# Nanobody substitutions at a pyrophosphokinase interface

The starting design is a 119-residue nanobody modelled against a mostly helical patch of 2-amino-4-hydroxy-6-hydroxymethyldihydropteridine pyrophosphokinase from the PVC group. All structures and effects described here are predictions, and none rests on a binding measurement.

Target sequence: MVTAYIAFGSNLSDRNKNIQDAILLLKTHPKIKVIKTSSIIETEPEGGLKQGKFLNGAVKIETDLSARQLLQALQDVENKLGRERAVKNGPRTIDLDIIFYNDQTINEPDLIIPHPRWSQRSFVKDPIQEICE

Starting nanobody: QVQLQESGGGLVQAGGSLRLSCAASGSTGPFDLMGWYRQAPGKLRELVAAILLRGITAYADSVKGRFTISRDNAKNTVYLQMNSLKAEDTAVYYCNAERSYIPDDEDYWGQGTQVTVSS

Co-folded model of the target and the binder:
Amino acid sequence: MVTAYIAFGSNLSDRNKNIQDAILLLKTHPKIKVIKTSSIIETEPEGGLKQGKFLNGAVKIETDLSARQLLQALQDVENKLGRERAVKNGPRTIDLDIIFYNDQTINEPDLIIPHPRWSQRSFVKDPIQEICE
Amino acid sequence: QVQLQESGGGLVQAGGSLRLSCAASGSTGPFDLMGWYRQAPGKLRELVAAILLRGITAYADSVKGRFTISRDNAKNTVYLQMNSLKAEDTAVYYCNAERSYIPDDEDYWGQGTQVTVSS
């Protein structure tokens, strides 16, 4: 059983509903237990593209999944909710990112934990600080 | 007081079909998540299928392609169409409903309906 922190963001369609549905889908996974959710905050998008504001937050989970298996589970939720990434930092139904996977460090081309920019982004840092204990 | 009532269980031969229904009463609106779990003797309760208010579904791998979950939000009712039934599908099937993604909020469970698949 591992404690992990997942950051979420949505800036397309019904942003609150996307976040709710993402967390509810996580709860249906037999190896994931949702422990705590942060308050939801509104932030400006990163990058040079015009797009709507994000709703951001974080969720604390317990899991028996490996970090790679957890990444796949998060990607499955994103796909069910209609993830689209036409350009870098473009509009998203939902983004789910692993920020921490217990106190492990993982550095693989498509899986870097802790997330490399987590402490520089208040929309990640603040929600996680709210729910970590 | 929210109550969930399952129906449609019974005895069926392998390869057969059943349709389970679960009606929710005592609620002022539809639930964000409804689903079916099952428990066979000596085993843990496991997810079979779930459906969100917007119609997005999740299925256990063991039932994909054979079972279809659906819901009627006006009737506050969830259905499970079970086709190509196998002996390993024998279990008590429980209806579940959740109003909130918040971990400590109350979820609701039905009393269960027995499904028995004979060879």
């Amino acid at each position: 059983m591992v404690t992990a922190y997942i950051a979420f963001g949505s800036n397309l369609s019904d942003r609150n509903k996307n976040i709710q549905d993402a967390i509810l889908l996580l709860k249906t996974h037999p190896k994931i237990k949702v422990i705590k959710t942060s308050s939801i905050i509104e932030t400006e998008p990163e990058g040079g593209l015009k797009q709507g504001k994000f709703l951001n937050g974080a969720v604390k989970i317990e899991t028996d999944l490996s970090a790679r298996q957890l990444l796949q589970a998060l990607q499955d939720v994103e796909n069910k909710l209609g993830r689209e990434r036409a350009v870098k930092n473009g509009p998203r139904t939902i983004d789910l990112d692993i920020i921490f996977y217990n106190d492990q460090t993982i550095n693989e081309p498509d899986l870097i934990i802790p997330h490399p920019r987590w402490s520089q982004r208040s929309f990640v840092k603040d929600p996680i600080q709210e729910i970590c204990e | 007081q929210v109550q969930l009532q399952e129906s449609g269980g019974g005895l069926v031969q392998a390869g057969g079909s059943l349709r389970l229904s679960c009606a929710a009463s005592g609620s002022t609106g539809p639930f964000d998540l409804m689903g079916w779990y099952r428990q066979a003797p000596g085993k843990l309760r496991e997810l079979v299928a779930a459906i969100l208010l917007r119609g997005i579904t999740a299925y256990a791998d063991s039932v994909k392609g054979r079972f279809t979950i659906s819901r009627d939000n006006a009737k506050n009712t969830v259905y499970l169409q079970m086709n190509s039934l196998k002996a390993e599908d024998t279990a008590v099937y429980y209806c579940n409903a959740e109003r909130s993604y918040i971990p400590d909020d109350e979820d609701y469970w039905g009393q269960g309906t027995q499904v028995t698949v004979s060879s």

Numbering is sequential along each chain and follows no antibody scheme. The nanobody's CDR2 lies against target Asp21, Leu24, Leu25 and Lys80, while CDR1 reaches target Lys17, Leu24 and Thr28. CDR3 extends from target Gln20 and Lys27 to the strand carrying Thr37. This is the initial working design, against which mutants are compared until one replaces it.

1. Leu52Glu + Thr57Val changes two CDR2 residues: Leu52 rests on target Asp21, Leu24 and Leu25, and Thr57 makes a backbone hydrogen bond to target Lys80. The mutant is far inferior by the score. No reliable pose emerges. A carboxylate probably suits neither the target's leucines nor its aspartate, although Val57 may share the blame.

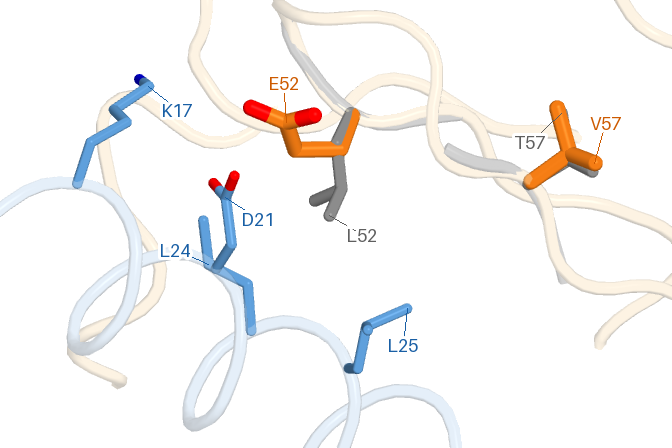
Leu52Glu + Thr57Val is overlaid on the earlier pose near target Asp21, Leu24 and Leu25, with old side chains gray, new ones orange and target residues blue. Dashes in these pictures mark polar contacts in a single prediction; only those that persist from model to model count as bonds in the text.

2. Leu33Gly + Arg54Asp replaces a CDR1 leucine touching target Leu24 and Thr28, and a CDR2 arginine that meets target Lys17, hydrogen-bonds to Asn18 and pairs with Asp21. By the score, the result is far inferior. Its placement is uncertain, but charge reversal beside target Asp21 and loss of the leucine side chain are both plausible costs.

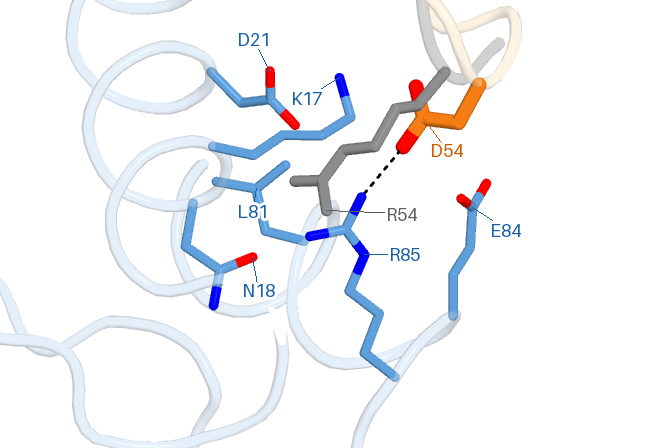
Arg54Asp is shown with target Lys17, Asn18 and Asp21.

3. Asp32Tyr + Thr57Asn alters the CDR1 residue salt-bridged to target Lys17 and the CDR2 residue bonded to target Lys80. This pair proves far inferior by the score. The model cannot place it confidently, so a lost charge pair, tyrosine bulk and a disturbed CDR2 backbone all remain possible causes.

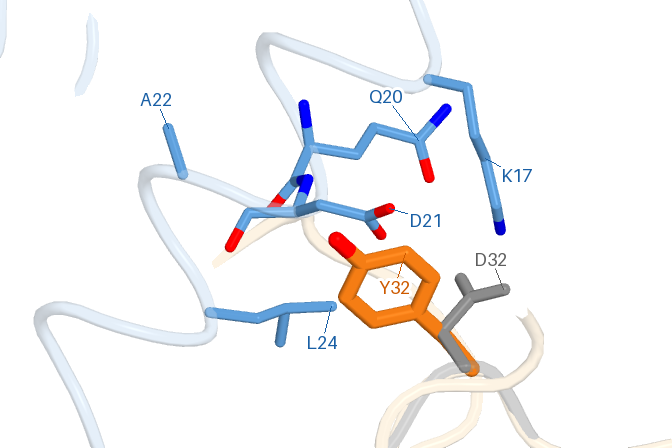
Asp32Tyr is overlaid on the earlier pose near target Lys17, Gln20 and Asp21.

4. Arg54Leu + Pro103Val exchanges the arginine bonded to target Asn18 and Asp21, and a CDR3 proline lying against target Val34 and Ile35. The score rates the mutant far inferior. Its contacts cannot be assigned reliably. Leucine cannot make the arginine's polar bonds, and removing proline may loosen the loop.

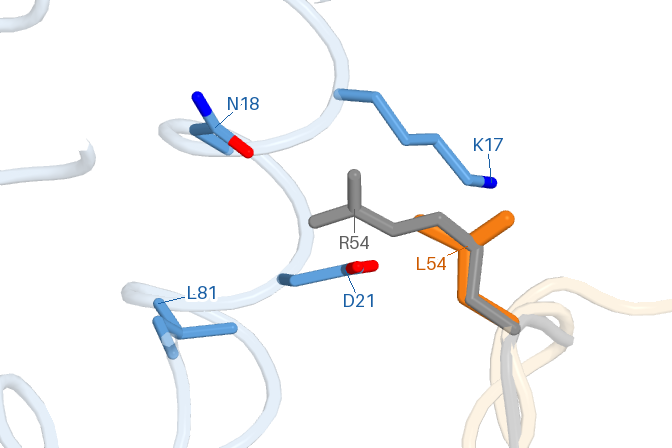
Arg54Leu is overlaid on the earlier pose beside target Lys17, Asn18, Asp21 and Leu81.

5. Leu33Val + Tyr101Thr changes the leucine on target Leu24 and Thr28, and a CDR3 tyrosine spanning target Gln20, Ile23, Leu24 and Thr37. The mutant is inferior by the score. Val33 retains only target Leu24, Thr101 has no stable partner, and binder Leu52 and Pro103 lose contacts. New interactions, including a salt bridge from binder Asp105 to target Lys27, apparently fail to repay the lost packing.

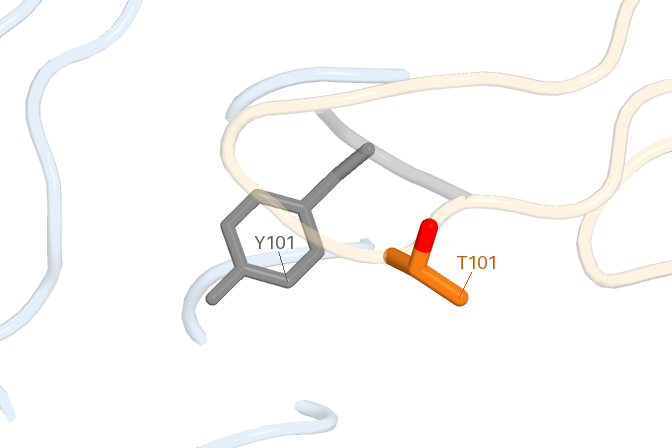
Tyr101Thr is shown with the old binder overlaid on the new pose and no target residue near enough to draw.

6. Ile56Val + Ser100Ala involves a CDR2 isoleucine against target Leu25 and Lys80, and a CDR3 serine grazing target Leu24 and Lys27. Superior by the score, this mutant becomes the working design. Val56 keeps only target Lys80, while Ala100 contacts target Gln20 and Leu24 and forms a backbone hydrogen bond to Gln20. Binder Ile102 also reaches target Gln20 as Tyr101 leaves it. Closer seating of CDR3 may explain the gain, but neither substitution is tested alone.

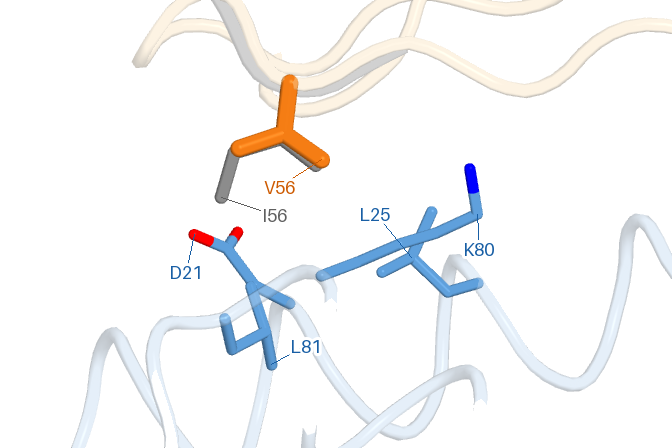
Ile56Val is shown with target Asp21, Leu25, Lys80 and Leu81.

7. Glu98Ile + Asp105Phe replaces two CDR3 acids, both now salt-bridged to target Lys27, with Glu98 also touching target Leu24. The mutant is superior by the score, and both substitutions join the working design. Ile98 stays on target Leu24, and Phe105 covers target Ile23, Leu24 and Lys27. Burying this nonpolar surface, including the lysine's hydrocarbon stem, is probably worth more than charge pairs that compete with water.

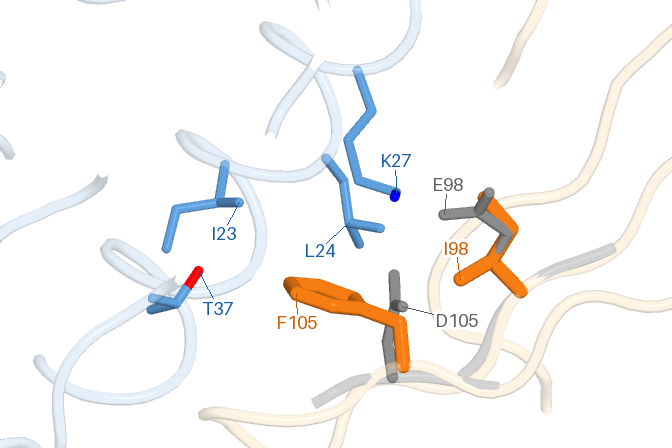
Glu98Ile + Asp105Phe is shown with target Ile23, Leu24, Lys27 and Thr37.

8. Ala58Val + Phe105Leu changes a CDR2 alanine that skims target Leu25, Thr28 and Lys80, and the ring covering target Ile23, Leu24 and Lys27. The two designs are comparable by the score, and the working design stands. Val58 meets target Lys80, while Leu105 keeps only target Lys27. Added packing by binder Val58, Ile98 and Ile102 may offset the missing ring.

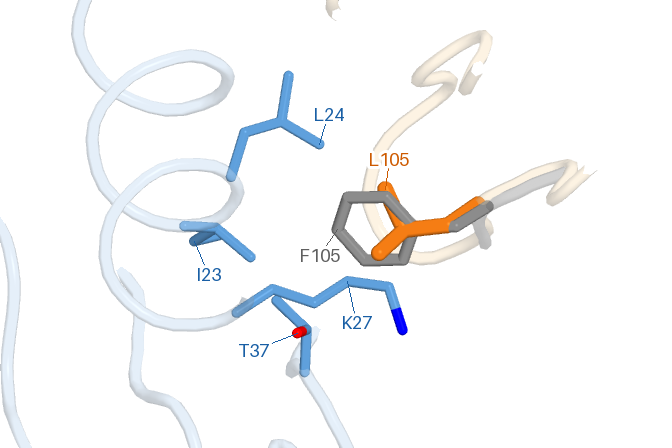
Phe105Leu is shown with target Ile23, Leu24 and Lys27.

9. Arg54Tyr + Ile102Leu replaces the polar partner of target Asn18 and Asp21, and a CDR3 isoleucine against target Gln20, Thr37 and Ile40. The score is essentially unchanged, and neither substitution is kept. Tyr54 leans on target Lys17, Leu102 meets target Ile19, Gln20 and Ile40, and binder Val56 reaches target Leu25. This packing may balance the loss of the arginine's bonds and of binder Ala100's hydrogen bond.

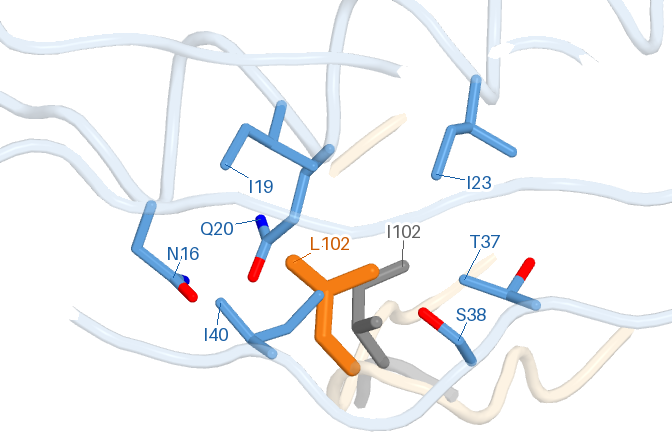
Ile102Leu is shown with target Ile19, Gln20, Thr37 and Ile40.

10. Asp32Ser + Leu53Ser alters a CDR1 and a CDR2 residue, both now only brushing the target around Lys17. The mutant is about level by the score and is not adopted. Ser32 remains marginal, and Ser53 hydrogen-bonds to target Lys17. That lysine also comes close to binder Arg54, so repulsion may cancel any benefit.

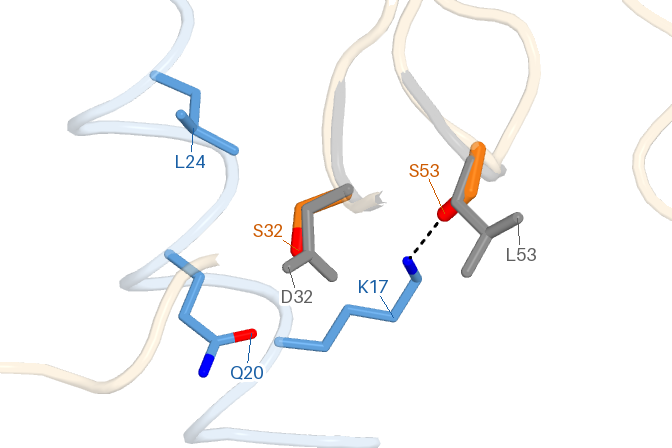
Asp32Ser + Leu53Ser is shown with target Lys17, Gln20 and Leu24.

11. Ile98Val + Asp107Glu shortens the CDR3 residue on target Leu24 and lengthens one that scarcely reaches target Lys27. By the score there is little difference, so the working design stays. Val98 preserves the leucine contact and Glu107 finds no lasting partner, suggesting that a smaller branched side chain suffices at position 98.

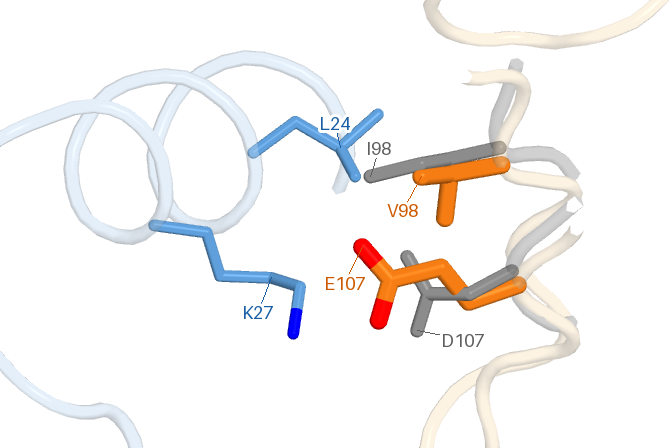
Ile98Val + Asp107Glu is shown with target Leu24 and Lys27.

12. Arg54Val + Val56Ala changes the CDR2 residues that bond to target Asn18 and Asp21 and rest on target Lys80, respectively. The result is inferior by the score. Val54 touches only target Lys17, and Ala56 hardly reaches target Lys80 and Glu84. Losing polar bonds and packing together, with little in return, is the likely cause.

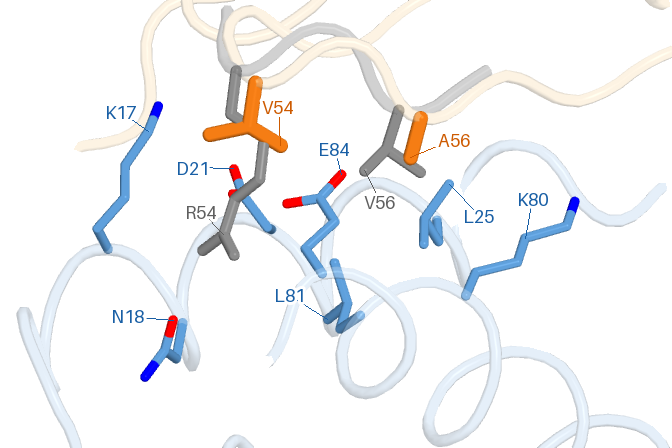
Arg54Val + Val56Ala is shown with target Lys17, Asn18, Asp21 and Lys80.

13. Leu52Asn + Leu53Ile replaces the leucine seated on target Asp21, Leu24 and Leu25, and its neighbour at the edge of target Lys17. This mutant ranks far inferior by the score. No dependable pose is found. A polar amide facing the target's leucines is the likelier problem, although its effect is not isolated.

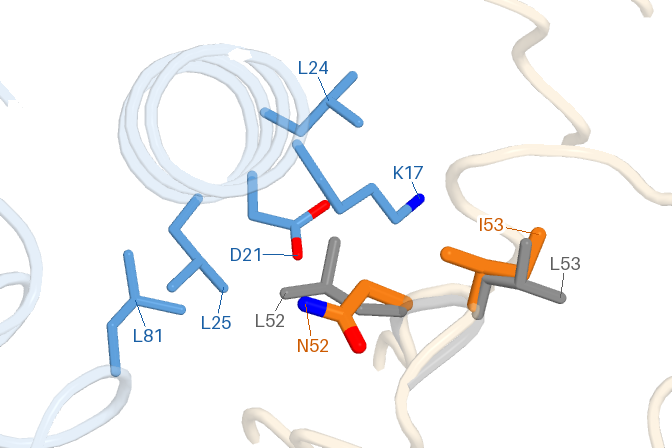
Leu52Asn + Leu53Ile is overlaid on the earlier pose near target Lys17, Asp21, Leu24 and Leu25.

14. Arg54His + Pro103Asn exchanges the partner of target Asn18 and Asp21, and the proline now resting on target Thr37. The score marks it as inferior. His54 contacts only target Lys17, and Asn103 grazes the surface around target Thr37. Binder Ala100 loses its hydrogen bond and Ile102 leaves target Gln20 and Thr37, suggesting that a looser CDR3 compounds the loss of arginine.

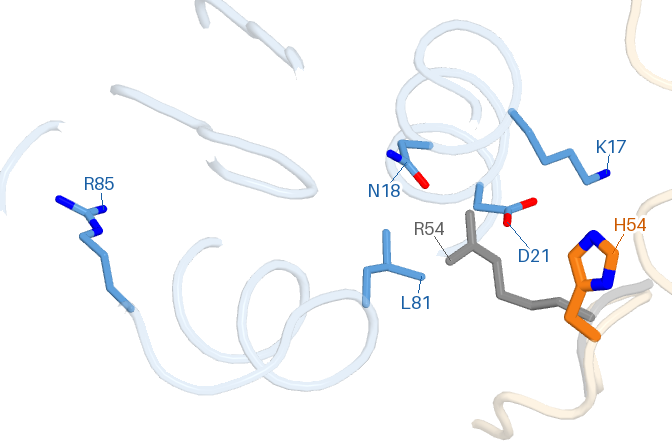
Arg54His is shown with target Lys17, Asn18 and Asp21.

15. Leu52Lys + Thr57Glu puts charges at the positions that cover target Asp21, Leu24 and Leu25 and bond to target Lys80. The mutant is far inferior by the score. It has no trustworthy pose. Although lysine could in principle pair with target Asp21, burying its charge against leucines is probably costly, and Glu57 may also contribute.

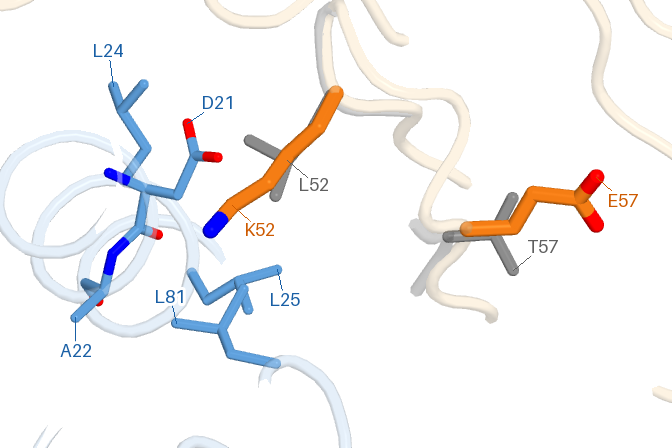
Leu52Lys + Thr57Glu is overlaid on the earlier pose near target Asp21, Leu24 and Leu25.

The best design overall is mutant 7, which carries Ile56Val + Glu98Ile + Ser100Ala + Asp105Phe. It is far superior to the start by the score, and its interface is predicted with confidence.

Final nanobody: QVQLQESGGGLVQAGGSLRLSCAASGSTGPFDLMGWYRQAPGKLRELVAAILLRGVTAYADSVKGRFTISRDNAKNTVYLQMNSLKAEDTAVYYCNAIRAYIPDFEDYWGQGTQVTVSS

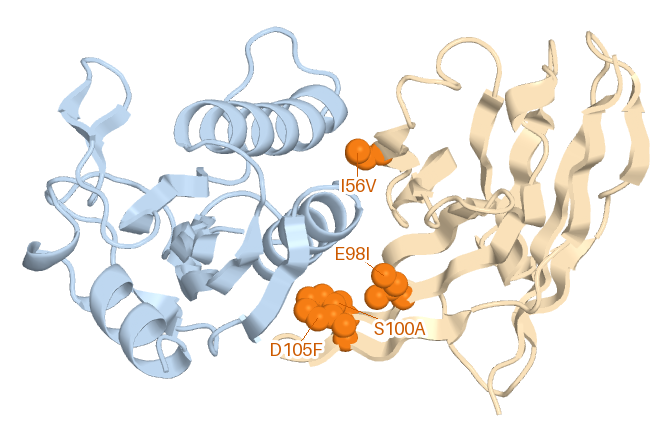
The whole final complex shows the target in pale blue and the binder in pale orange, with side chains that differ from the start as orange spheres.

The predictions favor nonpolar cover over the target helix around Leu24, supplied by binder Leu33, Leu52, Ile98 and Phe105. Hydrophobic residues at binder positions 98 and 105 are jointly preferred to acids, even beside target Lys27. Binder Ala100, Ile102 and Pro103 extend the interface across target Gln20, Thr37 and Ile40, while binder Val56 and Thr57 hold target Lys80 and framework Leu47 meets target Thr28. Binder Arg54 suits target Asn18 and Asp21; among its replacements, only tyrosine, paired with Ile102Leu, keeps pace. Binder positions 32, 53 and 107 tolerate some change.

Because all substitutions come in pairs, preferences at single positions remain inferences. With that limit, the predictions argue against polar or charged residues at binder position 52, against shrinking positions 33 and 101 together, and against giving up Arg54 without compensating packing. Every mutant that replaces binder Thr57 or Pro103 is also inferior, which favors leaving both in place.